# Fitting a nanobody to ribosomal RNA small subunit methyltransferase G

A binder at this site had to meet two kinds of chemistry at once: a nonpolar helical patch of alanine and methionine, and a surrounding border of charged and polar side chains. The target was ribosomal RNA small subunit methyltransferase G from Sphingomonas. All structures and binding outcomes described here were computed, and none was measured in an assay.

Target sequence: MTEDQAQSWIEERFGQGVLTQCQRLVRLILEESERQNLISPASREQIWARHVVDSLQLALFSEQSGAWLDVGTGGGFPGMVVALCRSGDRTVLVEPRRKRADFLSDMAGKLGISERVVVHQSRVQVVRTQARFISARAVSDIEALFAMAQHCTIAETRWLLPRGTLTSLEIDDLAARWSFMFHVEQSVSDSRSSIAIFDQVKRK

Starting nanobody: DVQLQASGGGSVQAGGSLRLSCVASQNLLSFDYVGWYRQVPGSQRERVALIVDDLILHAGSVEGRFTISRDNAKNSIYLQMNNLKPEDSAVYYCRAVLDGDYWGQGTQVTVSS

This is the structural model for those sequences.
């Protein structure tokens, strides 16, 4: 997906209003990236495909209303981007680093969404949100993520995890201690990437 | 800025025991999780055991034989390895996860049959 194709995809799927807000978001992130590490230098030239569309595509699998929890949001991916198209729903961004958390709060203000975006400068373990959707990008251990955030779940909670390839061995190992429903969707931003979707996650 | 120093490896016969140690340069409670991984040459590092707050997660292959623990006063993570098998032979790495991924230098465990 090229950068122009990414913006066309956003407009087609979510409309010009969401695209305009994504353009503001991209400008703010690129400007702040001169002061702190929010995105890798390698991915900066593909910010629309590798960050914005990669985040926004999660909204295709989250049709129900309800709170969104983004664990380890970093520069605001995917949670801040998803919040642009989820008016009427609360989005909670968890970021332990103060400088990043301050920027996320400032960005939410500049995007005009502060009333529905809450930034927690903390570890997810102390967050008390009951989330309908949980996202986490760049999480290396799904079982650790389940353990850290299970107190934020309800029966209907869906986990939306942008990932590379998951092996059947990794899923079997996880299933030894957790019950869940699981499937994979192909990423629209990169055909080599996938979205791991977990439903009804419960510790055995 | 975060440094992890692993030690305690060595050679042992099958059925033997070893205890690995890892000292962190900062408080262990500041990390999202800590734990032990292992790597056989030509393979990826694989999880052995993690501590996530008060929850302990062991790989199925070591369940009942290995015990992870920590001493917060000493900023140390331990792996007690009992009933060792030749397939446990690997380089063992401690890991701490927060905003980044921090790894110890590794300690060799060799189990002979």
């Amino acid at each position: 997906m090229t950068e122009d194709q990414a913006q066309s995809w956003i407009e087609e799927r979510f409309g010009q209003g969401v695209l305009t807000q994504c353009q503001r978001l991209v400008r703010l992130i690129l400007e702040e990236s001169e002061r702190q590490n929010l995105i890798s230098p390698a991915s900066r030239e593909q910010i629309w495909a590798r960050h914005v569309v990669d985040s926004l595509q999660l909204a295709l699998f989250s049709e129900q209303s309800g709170a969104w929890l983004d664990v380890g949001t970093g520069g605001g991916f995917p949670g801040m981007v998803v919040a642009l198209c989820r008016s009427g729903d609360r989005t909670v961004l968890v970021e332990p680093r103060r400088k990043r958390a301050d920027f996320l709060s400032d960005m939410a203000g500049k995007l005009g969404i502060s009333e529905r975006v809450v930034v927690h400068q903390s570890r997810v373990q102390v967050v008390r949100t009951q989330a309908r959707f949980i996202s986490a990008r760049a999480v290396s251990d799904i079982e650790a993520l389940f353990a850290m955030a299970q107190h934020c779940t309800i029966a209907e909670t869906r986990w939306l995890l942008p990932r590379g390839t998951l092996t059947s061995l990794e899923i079997d190992d996880l299933a030894a201690r957790w019950s869940f429903m699981f499937h994979v969707e192909q990423s629209v931003s990169d055909s080599r990437s996938s979205i791991a979707i977990f439903d009804q996650v419960k510790r055995k | 800025d975060v440094q992890l120093q692993a030690s305690g490896g060595g050679s042992v016969q099958a059925g033997g025991s070893l205890r690995l140690s890892c000292v962190a340069s900062q408080n262990l409670l500041s990390f999202d999780y800590v734990g032990w991984y292992r790597q056989v040459p030509g393979s990826q590092r694989e999880r052995v055991a993690l501590i996530v707050d008060d929850l302990i997660l062991h790989a199925g292959s070591v369940e009942g034989r290995f015990t992870i623990s920590r001493d917060n006063a000493k900023n140390s993570i331990y792996l007690q390895m009992n009933n060792l098998k030749p397939e446990d032979s690997a380089v063992y790495y401690c890991r701490a996860v927060l905003d980044g991924d921090y790894w110890g230098q590794g300690t060799q465990v060799t189990v002979s049959s």

Residues are numbered sequentially along each chain, without an antibody numbering scheme. In the starting model, the binder's Tyr33 and Val52 rested against the target's Ala144 and Met148, while its framework Arg47 formed salt bridges with the target's Asp141, Glu143 and Asp173. Each mutant was made from the best design so far, the incumbent, and compared with it.

## D53H

With D53H in CDR2, the modelled interaction got weaker. The binder's Asp53 had formed a salt bridge with the target's Arg123 and a hydrogen bond with Gln125. Histidine is bulkier and lacks the negative charge, so it may have fitted poorly, although the mutant could not be placed reliably enough to tell.

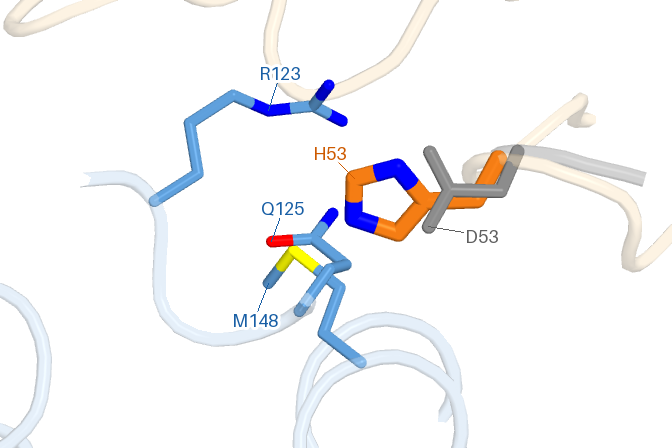
D53H overlaid on the earlier pose near target Arg123, Gln125 and Met148, with the old side chain gray, the new one orange and target residues blue. Here and below, any dashes link polar atoms that lie close in one sampled model; the text counts only contacts that most of the models share.

## V52I and L57N

The CDR2 pair V52I and L57N came out behind in the prediction. Val52 had sat against the target's Ala144, Ala147 and Met148, and Leu57 against Glu143. The mutant's binding geometry was uncertain, and either added bulk at 52 or lost nonpolar surface at 57 could have been responsible.

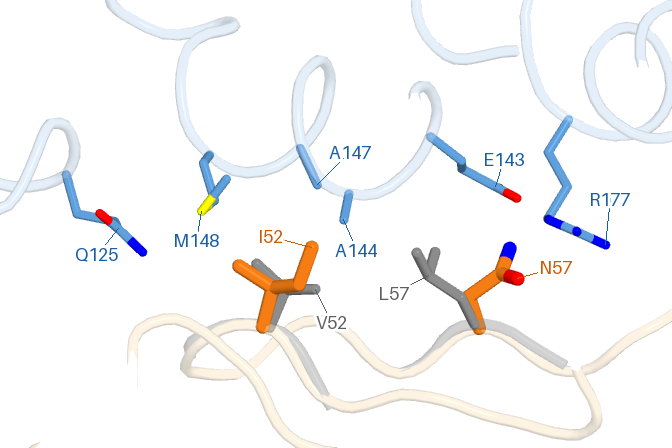
V52I and L57N overlaid on the earlier pose near target Glu143, Ala144, Ala147 and Met148.

## D53I

The D53I mutant was expected to be a weaker binder. No dependable pose emerged, but isoleucine's side chain cannot hydrogen-bond to the target's Gln125 or pair with Arg123. Together with D53H, this suggested a preference for a small polar residue.

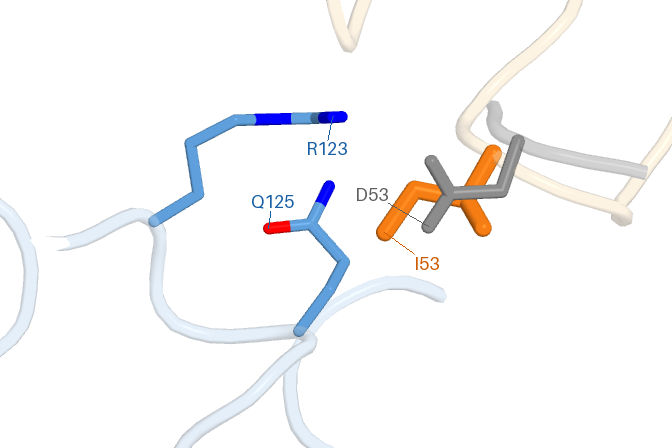
D53I overlaid on the earlier pose beside target Arg123 and Gln125.

## D99Q

D99Q in CDR3 left the prediction essentially unchanged, and the incumbent stayed. A salt bridge with the target's Arg97 gave way to hydrogen bonds with its Glu95 and Arg97, apparently an even exchange.

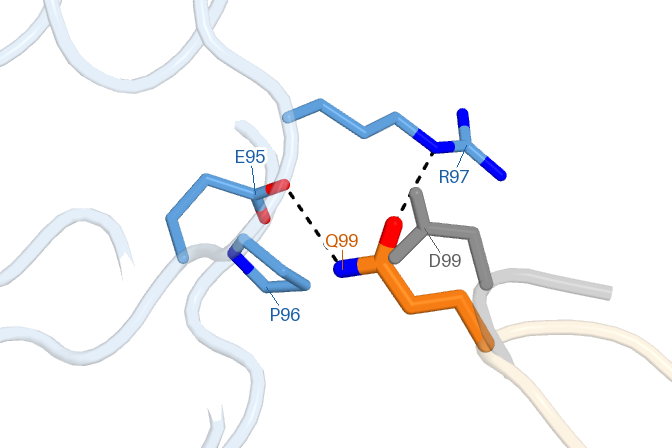
D99Q beside target Glu95, Pro96 and Arg97.

## Y33W and D53N

Y33W in CDR1, combined with D53N, came out level in the prediction and was not kept. Tryptophan preserved tyrosine's contacts with the target's Ala144 and Met148 and also reached Asp141. Asparagine lost the Arg123 salt bridge but still hydrogen-bonded to Gln125. Elsewhere, the binder's Tyr37 gained a hydrogen bond to Asp141, and its Leu55 left Ala147. The charge at 53 thus seemed dispensable in this combination, though gains may have masked a cost.

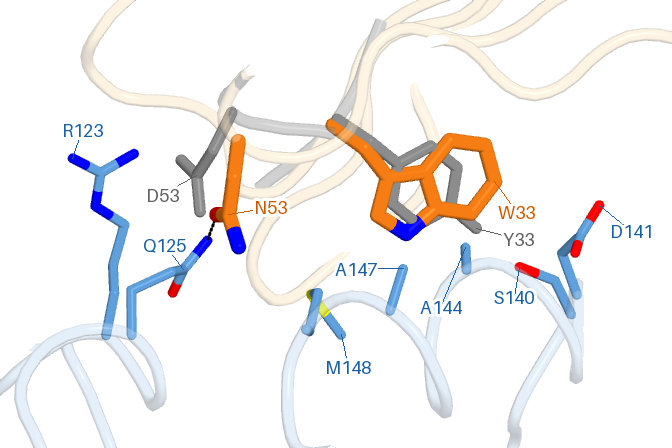
Y33W and D53N near target Arg123, Gln125, Asp141, Ala144 and Met148.

## Y33S

Y33S was computed to be unfavorable. It removed the ring that had covered the target's Ala144 and Met148, and the mutant had no well-defined placement. Since tryptophan had been tolerated alongside D53N, a large ring probably mattered here.

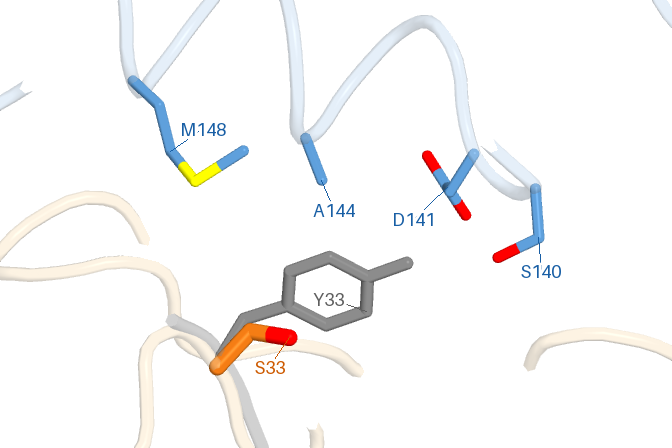
Y33S overlaid on the earlier pose near target Asp141, Ala144 and Met148.

## L57F

With L57F, the modelled interaction got stronger, and this mutant became the incumbent. Leucine had touched only the target's Glu143, whereas phenylalanine also reached Ala147, Trp178 and Arg203. A broad ring can lie against both nonpolar groups and the carbon stems of charged side chains, which plausibly explained the gain.

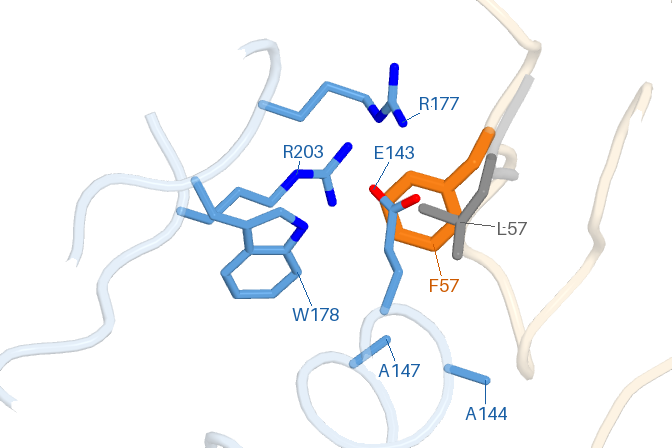
L57F among target Glu143, Ala147, Trp178 and Arg203.

## F57K

The F57K mutant was expected to be a much weaker binder, and its position on the target was unresolved. Lysine gave up the new ring and probably brought positive charge near the target's Arg177 and Arg203. The neighboring Glu143 did not appear to compensate.

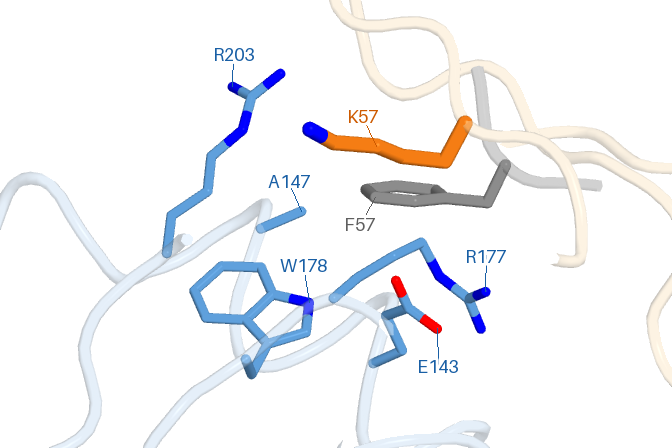
F57K with target Glu143, Ala147, Arg177, Trp178 and Arg203.

## D99F

D99F was computed to be roughly neutral and was set aside. Aspartate had paired with the target's Arg97 but also lay near the like-charged Glu95. Phenylalanine shed both the attraction and the repulsion and leaned on Pro96 and Arg97. As with glutamine, the position seemed permissive.

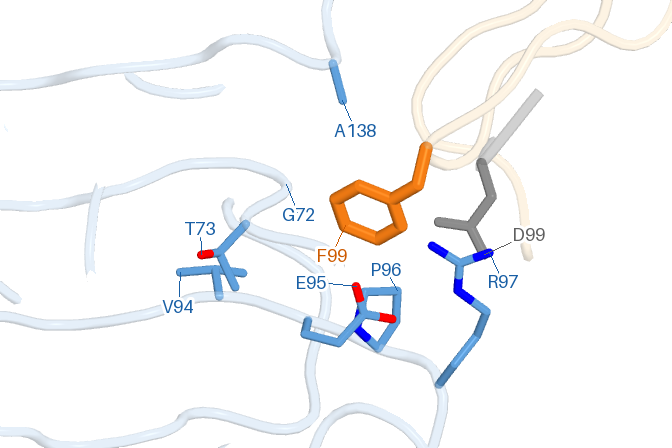
D99F near target Glu95, Pro96 and Arg97.

## F31L and D32M

The CDR1 replacements F31L and D32M came out ahead in the prediction and were carried forward. Residue 31 kept its backbone hydrogen bond to the target's Arg123. Residue 32 lost the salt bridge it made with Arg123 in the incumbent, gained a backbone hydrogen bond to Gln125 and stayed against Met148. Methionine may have suited that nonpolar neighbor better, but neither replacement was tested alone.

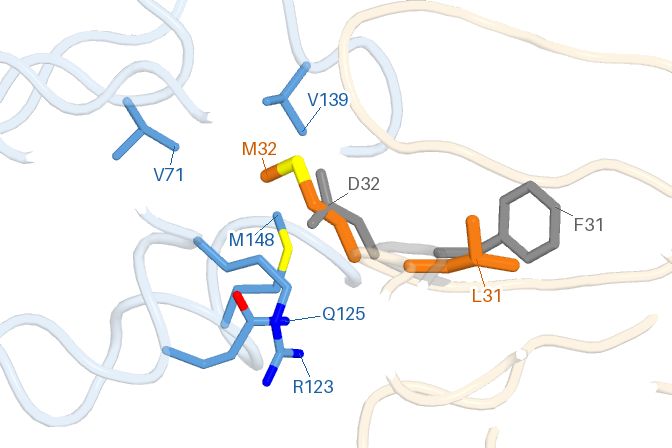
F31L and D32M near target Arg123, Gln125, Val139 and Met148.

## L55Q

L55Q in CDR2 was computed to be favorable and joined the incumbent. Leucine had merely rested on the target's Arg203. Glutamine hydrogen-bonded to that arginine and to the backbone of Ala147, suggesting that this edge of the patch rewarded an amide able to both donate and accept.

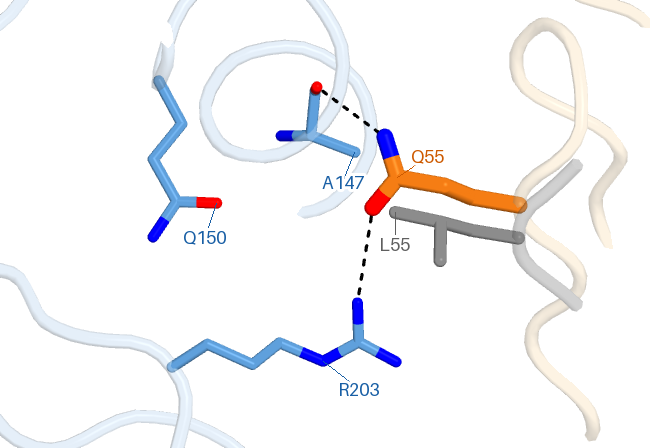
L55Q near target Ala147, Gln150 and Arg203.

## V52G and F57L

With V52G and F57L, the modelled interaction got much weaker. Glycine lost valine's packing on the target's Ala144 and Ala147 and only grazed Gln125 and Met148. Leucine retained Ala147 but lost Glu143 and Arg203. The binder's Asp101 gained a hydrogen bond to Ser140, while its Tyr33, Arg47 and Tyr102 each lost contact with part of the target. Shrinking both side chains probably left the helical patch poorly covered.

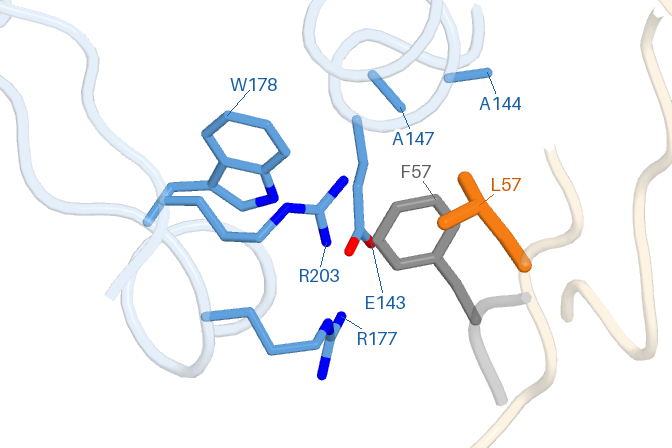
F57L near target Glu143, Ala147, Trp178 and Arg203.

## L98D

L98D in CDR3 came out behind in the prediction. Leucine had lain against the target's Pro96, and aspartate found no lasting partner. The binder also lost contacts from Met32 to Gln125, Tyr33 to Met148 and Asp53 to Arg123, hinting at a wider shift in its seating.

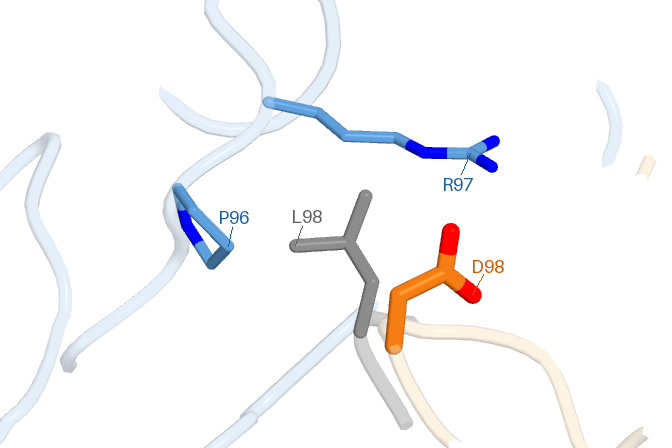
L98D beside target Pro96 and Arg97.

## M32S, Y33K, L50K and L98E

The mutant combining M32S, Y33K, L50K and L98E was expected to be a far weaker binder. The original side chains had packed against the target's Met148, Asp141, Ala144 and Pro96. Making them all polar or charged probably stripped away too much nonpolar contact, but without a credible pose the cause remained uncertain.

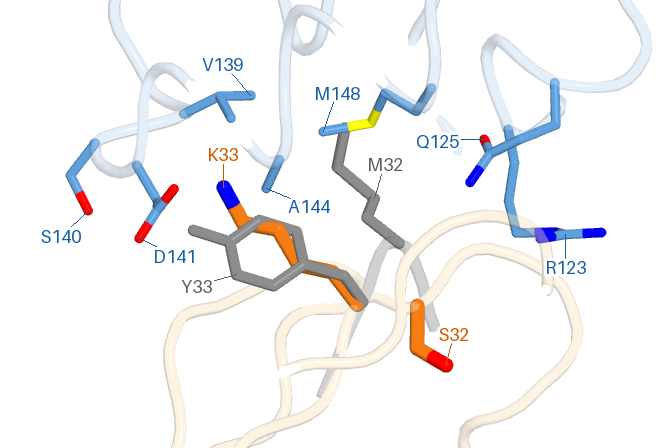
M32S and Y33K overlaid on the earlier pose near target Gln125, Asp141, Ala144 and Met148.

## V34M

With V34M in CDR1, the modelled interaction got stronger, giving a new incumbent. Neither side chain made steady contact with the target. The binder's Leu50 gained packing on Glu143, while its Tyr37 lost a hydrogen bond to Asp141. These contacts did not clearly explain the gain, which may have been indirect.

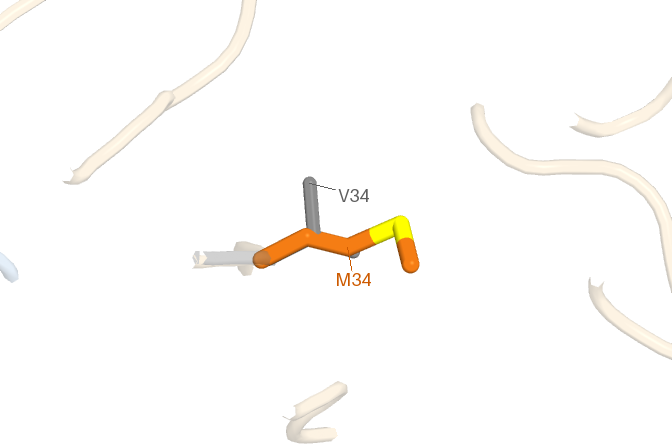
V34M, with no target residue close enough to be drawn.

## Q55L, H58Y, D99G and G100E

Together, Q55L, H58Y, D99G and G100E were computed to be strongly unfavorable. Residue 55 lost its hydrogen bond to the backbone of the target's Ala147, and residue 58 its light touch on Arg177. Glycine at 99 gave up salt bridges with the target's Arg97 and Arg100, although the binder's new Glu100 paired with the latter. Its Leu50 and Phe57 also slipped off Glu143 and Arg203, respectively. Undoing L55Q plausibly contributed, but the effects could not be separated.

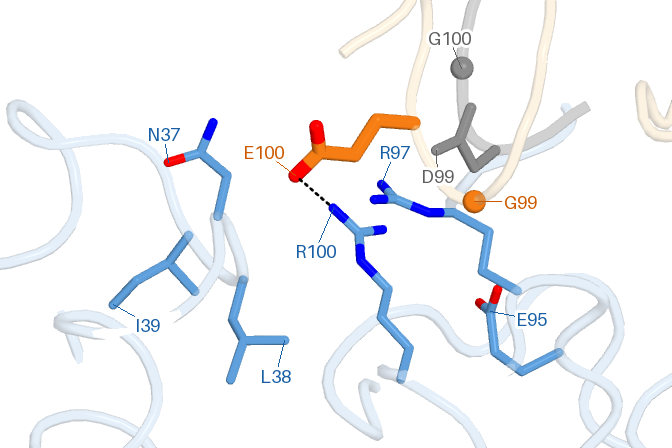
D99G and G100E near target Glu95, Arg97 and Arg100.

## I56T, V97E, L98D and D101S

The combination of I56T, V97E, L98D and D101S came out ahead in the prediction and was kept. The binder's Glu97 hydrogen-bonded to the side chain and backbone of the target's Ser140, where valine had made no steady contact. Asp98 traded leucine's packing on Pro96 for a salt bridge with the target's Arg97. Thr56 only brushed Arg203, and Ser101 had no stable partner.

Other binder contacts shifted too. Met32 gained Val139 but lost Gln125, Asp53 hydrogen-bonded to Gln125, and His58 made a backbone hydrogen bond to Arg177. Tyr33 left Met148, and Asp1 lost its salt bridge with the target's Arg97. Because L98D alone had been predicted to weaken binding, its effect may have depended on its neighbors, or the other replacements may have outweighed it.

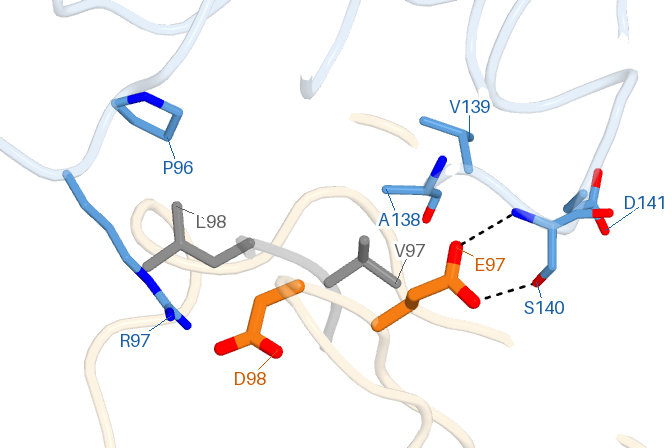
V97E and L98D near target Pro96, Arg97 and Ser140.

## The resulting design

The best design carried F31L, D32M, V34M, L55Q, I56T, L57F, V97E, L98D and D101S. It was expected to be a far stronger binder than the starting nanobody, and its interface was modelled with confidence.

Final nanobody: DVQLQASGGGSVQAGGSLRLSCVASQNLLSLMYMGWYRQVPGSQRERVALIVDDQTFHAGSVEGRFTISRDNAKNSIYLQMNNLKPEDSAVYYCRAEDDGSYWGQGTQVTVSS

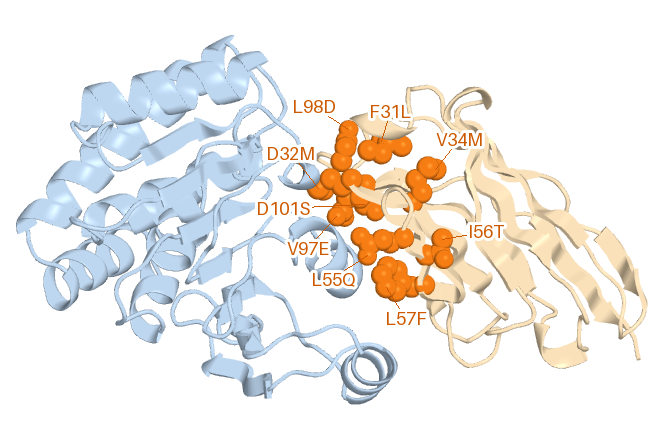
The final complex, with the target pale blue, the binder pale orange and side chains that differ from the start as orange spheres.

## What this target wanted

The predictions favored nonpolar cover over the target's Ala144, Ala147 and Met148, supplied by the binder's Met32, an aromatic residue at 33, Leu50 and Val52. Phenylalanine at 57 extended that cover toward Trp178 and Arg203.

Around the border, they favored well-placed polar groups: a small hydrogen-bonding side chain at 53 facing the target's Gln125, and glutamine at 55 for the Ala147 backbone and Arg203. The binder's Arg47, never varied, held the acidic cluster. In CDR3, Glu97 and Asp98 met the target's Ser140 and Arg97, although they were favored only as part of a combination. Position 99 tolerated aspartate, glutamine or phenylalanine.

The predictions argued against shrinking the side chains over the helical patch, placing lysine among them, putting histidine or isoleucine at 53, or introducing Asp98 on its own.